Side-chain changes in an antibody Fv against Drosophila Pdzd8

The target was PDZ domain-containing protein 8 (Pdzd8) from Drosophila melanogaster.

Target sequence: HQESLRRASALVSLNFVMQFLFHEFKNSNRVRKWFYRKLSIELDELISKTTTGKLLDKLTIKELELGDQFPDVKSLSVHNVELDKDEQRIENLDLLLDINYVGNFTTSIDADMVLGKKGSITLRVKQLSGMARLQFTRKPYTHWSISFLGDPELILDIESKYQGRQMQSNITNLISNQIRKAVRRKHTLPNYKLRYKP

Starting Fv, with VH and VL each numbered sequentially: VH: QVQLVQSGAEVKKPGASVKVSCKASGYFFTSYVIHWVRQAPGQGLEWIGFIIPMWGFPNYNQKFENRVTMTRDTSTSTAYMELSRLRSEDTAVYYCARASYDHDGYEYFDYWGQGTTLTVSS VL: DIQMTQSPSSLSASVGDRVTITCKASQSVRFSLDSYMNWYQQKPGKAPKLLIYDASNLQSGVPSRFSGSGSGTDFTLTISPVQAEDFATYYCQQSWDIPYTFGAGTKLELK

Co-folded model of the target and the binder:
């Protein structure tokens, strides 16, 4: 019981520090440019790897708002730690995090479509929750990776327009269907890990 | 009232082509995806593909990709499925079905055409 | 491709009985709060009719004696009590990944 209270206190402190750092740095040009670049890569992959991408000439990010909260860590555990032969450095570190995000990350994307047609999507993440694996490794090169261990809970608020007019809800809901399937395919084990160099 | 009315039965020889129509009424045709599904005699259901009528964009089951063409005519609210290089195994009832999506993006087929019987025999 | 294994292939029942039909997907069709599984009823010479979507949601106009349950890979359609108009063939269908696939069907017959 006392150990349970100590773990709860440590998580409160972790979450406080992460929220503090988030609010201090979310408006920095470097942080925003980093997120812009990452989202642009994902959009380019969407165009090149889907049959619906054949309808699109270009996607342009018009708005990128990181939201008002950093993900809340409900639990954190060390799954695996491996040290090098000299026990001086970490070779592998696996962390399991139960996260809950309700920070309203928002992006607006304009689409230049074939035959001169125009579309746009505004996407807001209302909830993203699940067990994530955060892994550091030095092999084959030093990097971090993150993935969900199962299907995350994902609630999106989507608005869409075509030729300047709001699309009917059924078409917007089709777009939501495609986004949910893309997230599963790209960001959950065993299908995919995102990797980051420090 | 939503209704999907398909063209009449067809008899074809192997190697020929067939084009089945599906005329929609009672709703905004361009706002709903149309799927095509077939059922061989005494067999279960097999998904062929869909078309998004707003953009005319089709997506096919890989099994049929080089033999099937899906199109639509928005002025008559009609979807079409053409199957070429017919074989006796293509003998089946062909259905069109309308897809609806709920607010979370869940897809379901809420209305079906009456079916078009295709017989392929020499 | 996601294979759908439906059982039994046929069963006999009397009016008033409780009937259970199962369907197994070869891989999970669950994402977030949804399981991408639908159930259809088909009578001879007729098109399929949607009964249940998202594993457990009853389609508008379908009687409450139909119910669906399960998630991930294992799904169940229950009819209780069976009525005379329920003698038909029932299909499960996944709508998660293309090609969409159906179970082989379960024929419900009058005993």
């Amino acid at each position: 019981h006392q150990e349970s209270l100590r773990r709860a206190s440590a998580l409160v402190s972790l979450n406080f520090v992460m929220q503090f750092l988030f609010h201090e740095f979310k408006n920095s040009n470097r942080v925003r440019k980093w997120f812009y670049r990452k989202l642009s890569i994902e959009l380019d992959e969407l165009i090149s790897k889907t049959t619906t991408g054949k309808l699109l000439d270009k996607l342009t990010i018009k708005e990128l708002e990181l939201g008002d909260q950093f993900p809340d860590v409900k639990s954190l555990s060390v799954h695996n730690v491996e040290l090098d032969k000299d026990e001086q450095r970490i070779e592998n570190l696996d962390l399991l995090l139960d996260i809950n995000y309700v920070g309203n990350f928002t992006t607006s994307i304009d689409a230049d479509m074939v035959l001169g047609k125009k579309g746009s999507i505004t996407l807001r993440v209302k909830q993203l929750s699940g067990m994530a694996r955060l892994q550091f490794t030095r092999k084959p090169y030093t990097h971090w990776s993150i993935s969900f261990l199962g299907d995350p809970e994902l609630i999106l608020d989507i608005e869409s327009k075509y030729q300047g007019r709001q699309m009917q809800s059924n078409i917007t809901n089709l777009i939501s269907n495609q986004i949910r399937k893309a997230v599963r395919r790209k960001h959950t084990l065993p299908n995919y890990k995102l990797r980051y160099k420090p | 009232q939503v209704q999907l009315v398909q063209s009449g039965a067809e008899v074809k020889k192997p190697g020929a082509s067939v084009k089945v129509s599906c005329k929609a009424s009672g709703y905004f045709f361009t706002s709903y995806v149309i799927h095509w599904v077939r059922q061989a005699p005494g067999q279960g259901l097999e998904w062929i593909g869909f078309i998004i009528p707003m953009w005319g964009f089709p997506n096919y089951n890989q099994k049929f990709e080089n033999r099937v063409t899906m199109t639509r005519d928005t002025s008559t609210s009609t979807a079409y499925m053409e199957l070429s290089r017919l074989r006796s195994e293509d003998t089946a009832v062909y259905y069109c079905a309308r897809a609806s999506y709920d607010h979370d993006g869940y897809e379901y087929f809420d209305y079906w055409g009456q079916g078009t019987t295709l017989t392929v025999s020499s | 491709d996601i294979q759908m294994t439906q059982s039994p292939s046929s069963l006999s029942a009397s009016v008033g009985d409780r009937v259970t039909i199962t369907c197994k997907a070869s891989q999970s069709v669950r994402f977030s709060l949804d399981s991408y599984m639908n159930w259809y009823q088909q009578k001879p010479g007729k098109a399929p009719k949607l009964l249940i979507y998202d594993a457990s949601n009853l389609q508008s106009g379908v009687p409450s004696r139909f119910s669906g349950s399960g998630s991930g890979t294992d799904f169940t359609l229950t009819i209780s009590p069976v009525q005379a108009e329920d003698f038909a063939t029932y299909y499960c269908q996944q709508s998660w990944d293309i090609p969409y696939t159906f179970g082989a069907g379960t024929k419900l017959e009058l005993k």

All structures were predicted and all outcomes came from comparing those computed interfaces, so nothing here was measured.

The first variant, VH D102V in CDR-H3, was predicted to be very harmful. The aspartate had made a backbone hydrogen bond with target N173, and with valine the Fv could not be placed reliably. Valine branches close to the main chain, so it may have disturbed the loop shape behind that bond.

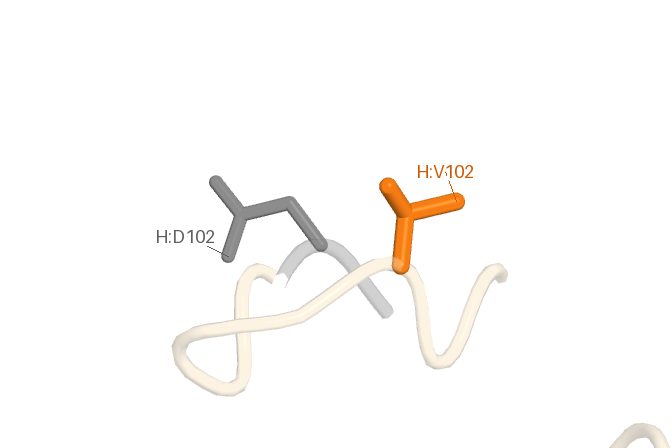
VH D102V is shown with the old binder laid onto the new pose, the old side chain gray and the new one orange, with no target residue (otherwise blue) near enough to draw. These views use one predicted model apiece and draw its polar contacts as dashes; only those that persist from model to model count as bonds in the text.

VH F50H + VL S28Q, in CDR-H2 and CDR-L1, left predicted affinity about level. Neither residue at VH 50 held a steady target contact. VL Q28 hydrogen-bonded to target D151, which the serine had only grazed, but losses elsewhere included the salt bridge from VL D34 to target R180. The gains and losses may have cancelled, and the starting design remained the running best.

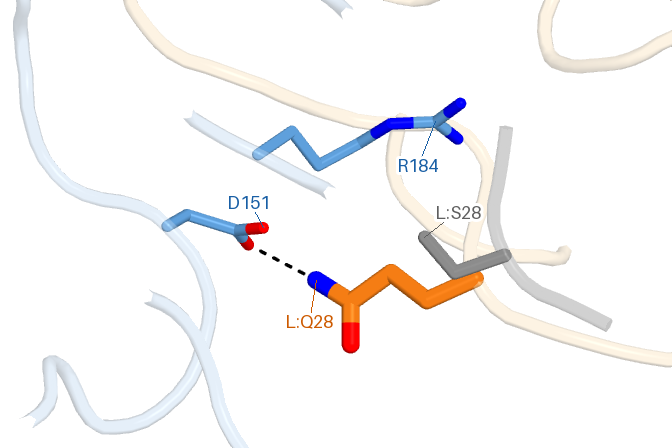
VL S28Q is shown with target D151 and R184.

With VH G105E in CDR-H3, predicted affinity fell sharply. The glycine had formed a backbone hydrogen bond with target N177, and the variant had no dependable binding mode. A loop lying this close to a target helix plausibly had little room for a long, charged side chain, or needed backbone angles that favor glycine.

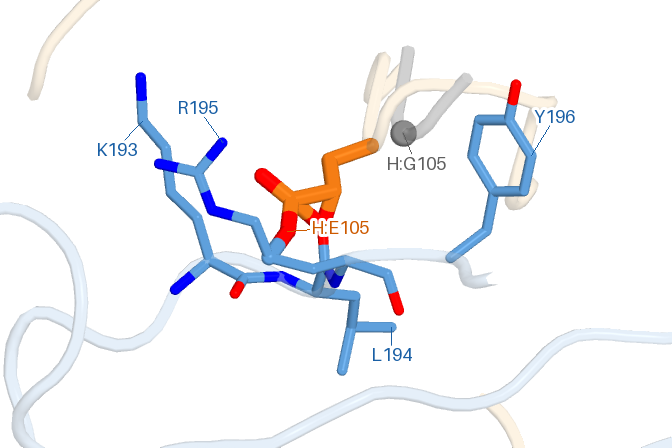
VH G105E is shown with target K193, L194, R195 and Y196, the old binder overlaid on the new pose.

VH T30L + VL Y36A, in CDR-H1 and CDR-L1, was predicted to be strongly harmful. VH T30 had only brushed target I171, and VL Y36 had lightly met target N177, R180 and K181. Such faint contacts did not explain why the modelled complex became uncertain. The tyrosine may have supported neighboring loops, but neither change was tested alone.

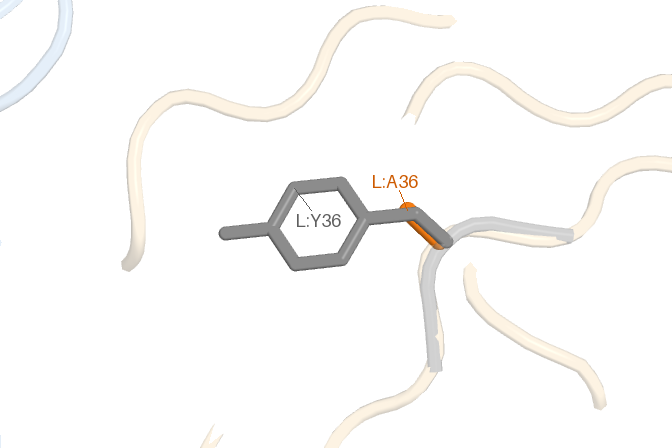
VL Y36A is shown with the old binder overlaid on the new pose and no target residue within drawing range.

VH F50W + H103A, in CDR-H2 and CDR-H3, raised predicted affinity slightly and became the running best. The larger ring of VH W50 reached target L174, an exposed hydrophobic side chain on a helix, whereas phenylalanine had held no steady contact. VH A103 skimmed target N173 much as histidine had. Elsewhere, VH F28 gained packing against target Q168, and VL D34 lost its salt bridge to target R180. Covering the leucine was a plausible source of the benefit, although the two changes were not separated.

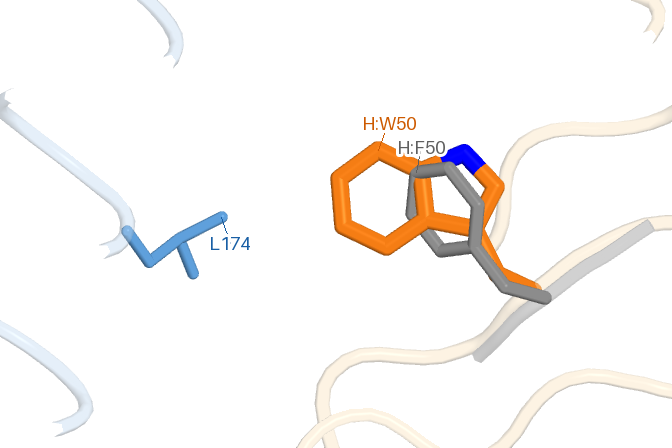
VH F50W is shown with target L174.

For VH Y101Q + VL W96Q, in CDR-H3 and CDR-L3, the prediction was a large fall in affinity. VH Y101 had rested against target N173, L174 and N177, with backbone hydrogen bonds to N170 and N173. VL W96 had lain against target K181 and R184, with a backbone hydrogen bond to K181. No convincing arrangement remained, possibly because glutamine offers much less nonpolar surface than either ring. Either change could have been responsible.

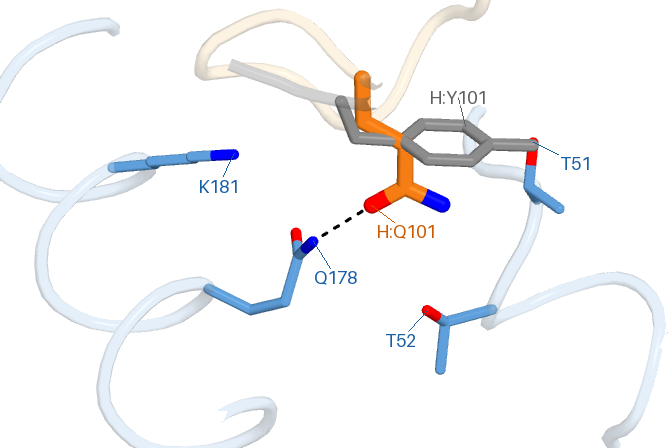
VH Y101Q is shown with target T51, T52, Q178 and K181, the old binder overlaid on the new pose.

VL L33K + Y36F, both in CDR-L1, was predicted to be probably harmful and was not kept. VL L33 had leaned on target E153, but lysine found no steady partner despite its complementary charge. VL F36 kept light contact with target N177 and K181 while losing touch with R180. The hydrogen bond from VL S32 to the backbone of target L154 also disappeared, as did packing between VL F31 and target V183. This suggested a less well seated loop, despite some new VH packing.

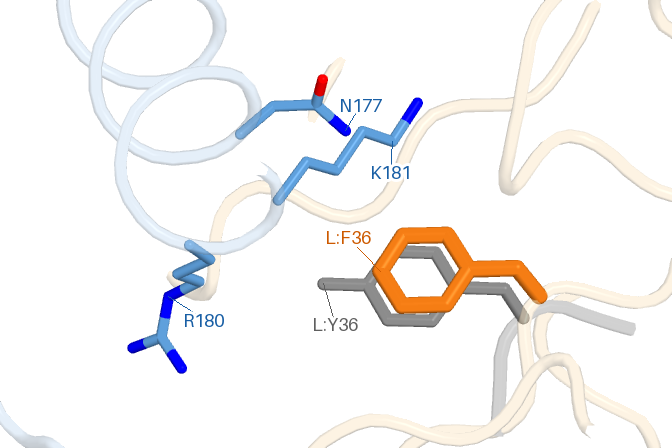
VL Y36F is shown with target N177, R180 and K181.

VH S100E + VL L33A, in CDR-H3 and CDR-L1, lowered predicted affinity greatly. VH S100 had just reached target N170 and VL L33 had contacted target E153, but the variant's position on the target was too uncertain to read new contacts. Glutamate may have crowded CDR-H3 next to VH Y101, though the pairing left the cause open.

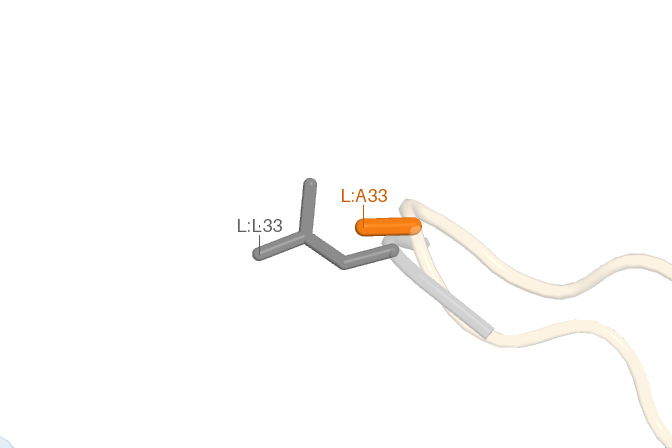
VL L33A is shown with the old binder overlaid on the new pose and no target residue within drawing range.

VH D104S + VL L33G, in CDR-H3 and CDR-L1, was predicted to be helpful, and both changes were carried forward. VH S104 kept the backbone hydrogen bond with target R180. VL G33 gave up packing on target E153 for a backbone hydrogen bond with D151, which VL S32 now also made, and the salt bridge from VL D34 to target R180 returned. Glycine may have let the loop settle closer, while removing the VH aspartate may have freed the arginine to pair with VL D34. Neither change could be credited alone.

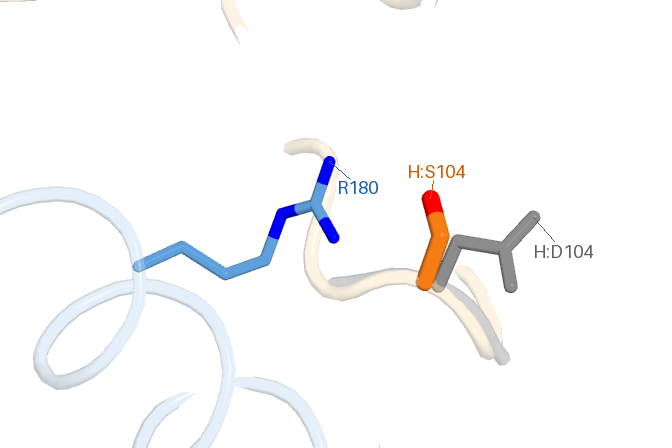
VH D104S is shown with target R180.

VH N59Q in CDR-H2 was predicted to be harmless but brought no gain, so it was not kept. The asparagine had only grazed target T51, and glutamine made no lasting contact. VH F28 and S31 each lost an interaction with target Q168, at no evident cost.

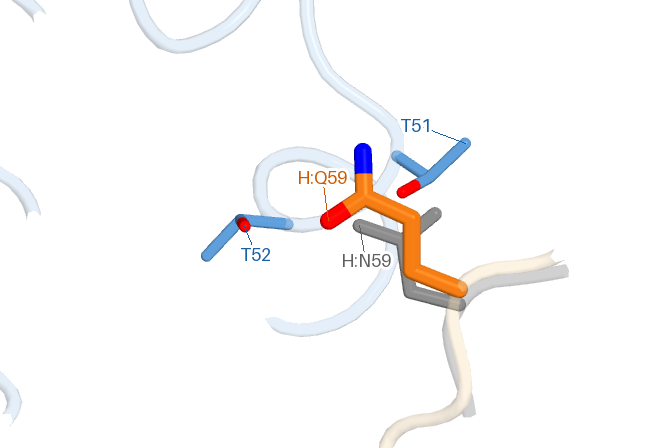
VH N59Q is shown with target T51 and T52.

After VL W96Y in CDR-L3, predicted affinity was essentially unchanged, and the running best stood. Tyrosine kept the packing against target R184 and made a backbone hydrogen bond there, but gave up tryptophan's contacts with K181. VL D97 gained a salt bridge to target R184, perhaps offsetting losses that included the backbone bond between VH S104 and target R180.

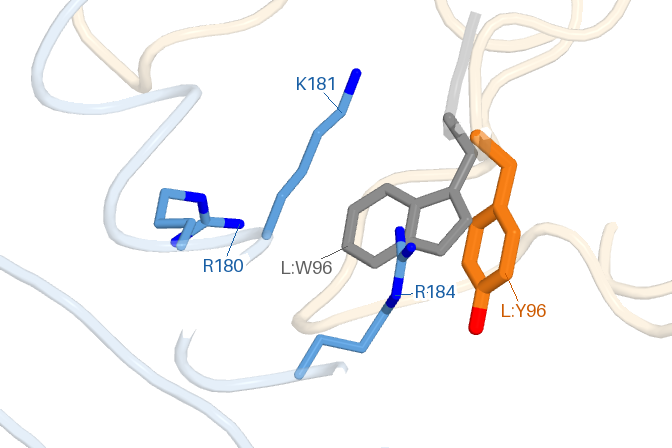
VL W96Y is shown with target R180, K181 and R184.

With VL W96I at the same position, predicted affinity rose, giving a new running best. Isoleucine still lay against target R184 and no longer contacted K181, which VL Y36 now packed against instead. Backbone hydrogen bonds from VH S104 to target R180 and from VL S28 to target R184 were lost. A compact aliphatic side chain may have suited the nonpolar stem of the arginine while leaving more room for VL Y36 than either aromatic ring did.

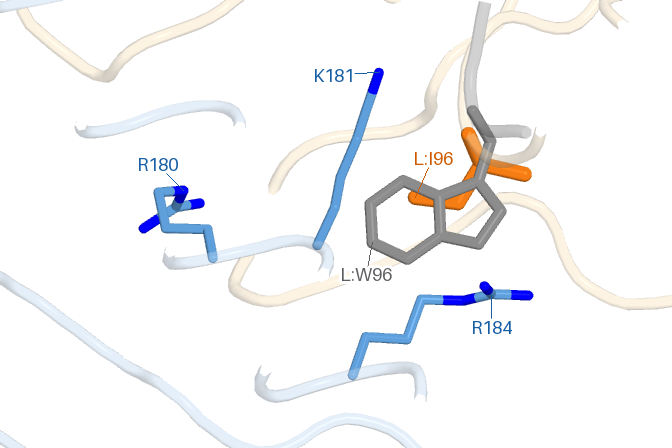
VL W96I is shown with target R180, K181 and R184.

VH A103S + VL I98D, in CDR-H3 and CDR-L3, made little difference to predicted affinity and was not adopted. VH 103 still only skimmed target N173, and neither residue at VL 98 had a steady partner. VL S32 gained a backbone hydrogen bond with target R180 while other contacts lapsed, including that of VL Y36 with target K181. Both changed positions appeared peripheral.

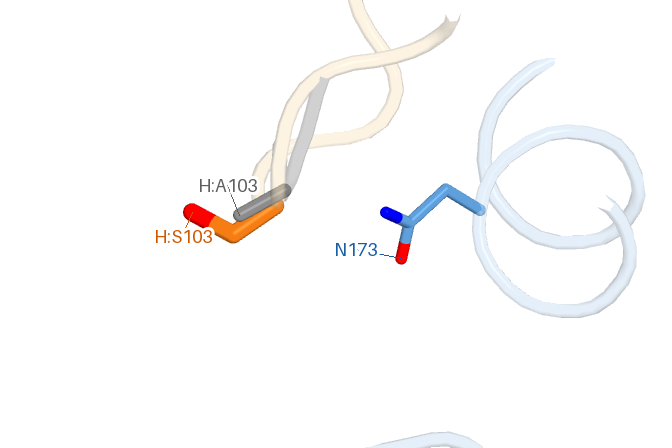
VH A103S is shown with target N173.

VH F57M + Y101H, in CDR-H2 and CDR-H3, was predicted to be severely harmful. VH F57 had covered target T52, L55 and M113, and VH Y101 had lain along the target helix from N170 to N177. The variant yielded no trustworthy complex. Flexible methionine and the smaller, more polar histidine may have filled those surfaces poorly, but their separate effects were unknown.

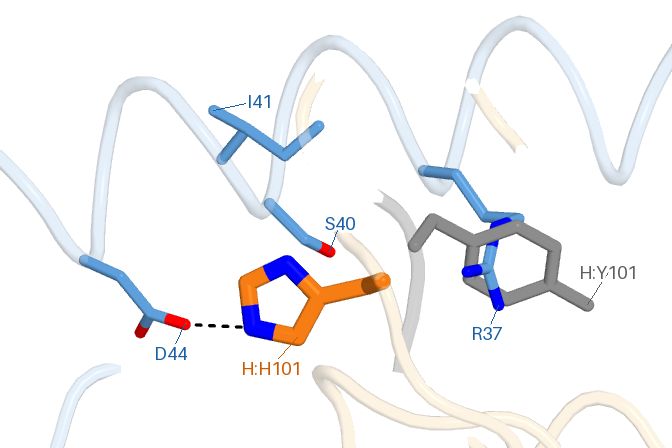
VH Y101H is shown with target R37, S40, I41 and D44, the old binder overlaid on the new pose.

The best design overall carried VH F50W + H103A + D104S and VL L33G + W96I. Its predicted affinity was far above that of the start, and its interface was modelled with confidence.

Final Fv: VH: QVQLVQSGAEVKKPGASVKVSCKASGYFFTSYVIHWVRQAPGQGLEWIGWIIPMWGFPNYNQKFENRVTMTRDTSTSTAYMELSRLRSEDTAVYYCARASYDASGYEYFDYWGQGTTLTVSS VL: DIQMTQSPSSLSASVGDRVTITCKASQSVRFSGDSYMNWYQQKPGKAPKLLIYDASNLQSGVPSRFSGSGSGTDFTLTISPVQAEDFATYYCQQSIDIPYTFGAGTKLELK

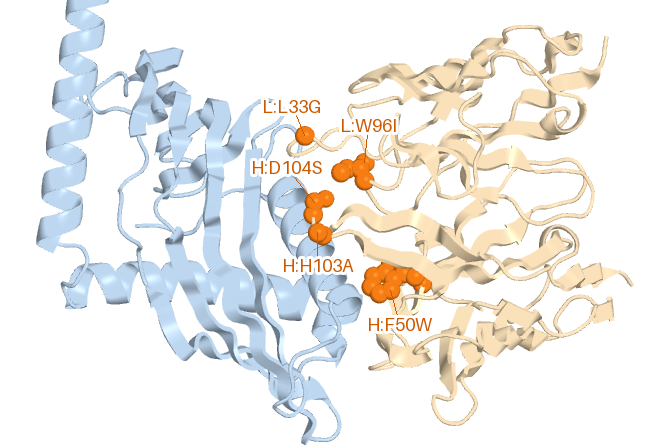
The whole final complex is shown with the target pale blue, the binder pale orange and the side chains that differ from the start as orange spheres.

Taken together, the predictions favored a binder that followed the target helix from N170 to R185. VH Y101, D102 and G105 held its asparagines through backbone hydrogen bonds, while VH V33, I52 and Y101 covered L174, and VH W50 ended up against Q178. The aromatic VH W55 and F57 occupied the neighboring hydrophobic patch around target L55, M113 and Y162.

In VL, the favored pattern was an aromatic F31 against target P152, L154 and V183, and small residues at 32 and 33 beside target D151. The basic end of the helix was met by acidic VL D34 at target R180 and VL D97 at R184 and R185, with isoleucine preferred to an aromatic ring at VL 96. VH 59, VH 103 and VL 98 appeared tolerant. The predictions argued most directly against valine at VH 102 and glutamate at VH 105. On the weaker evidence of paired changes, they also discouraged replacing VH Y101, VH F57 or VL Y36, and enlarging VH T30 or S100.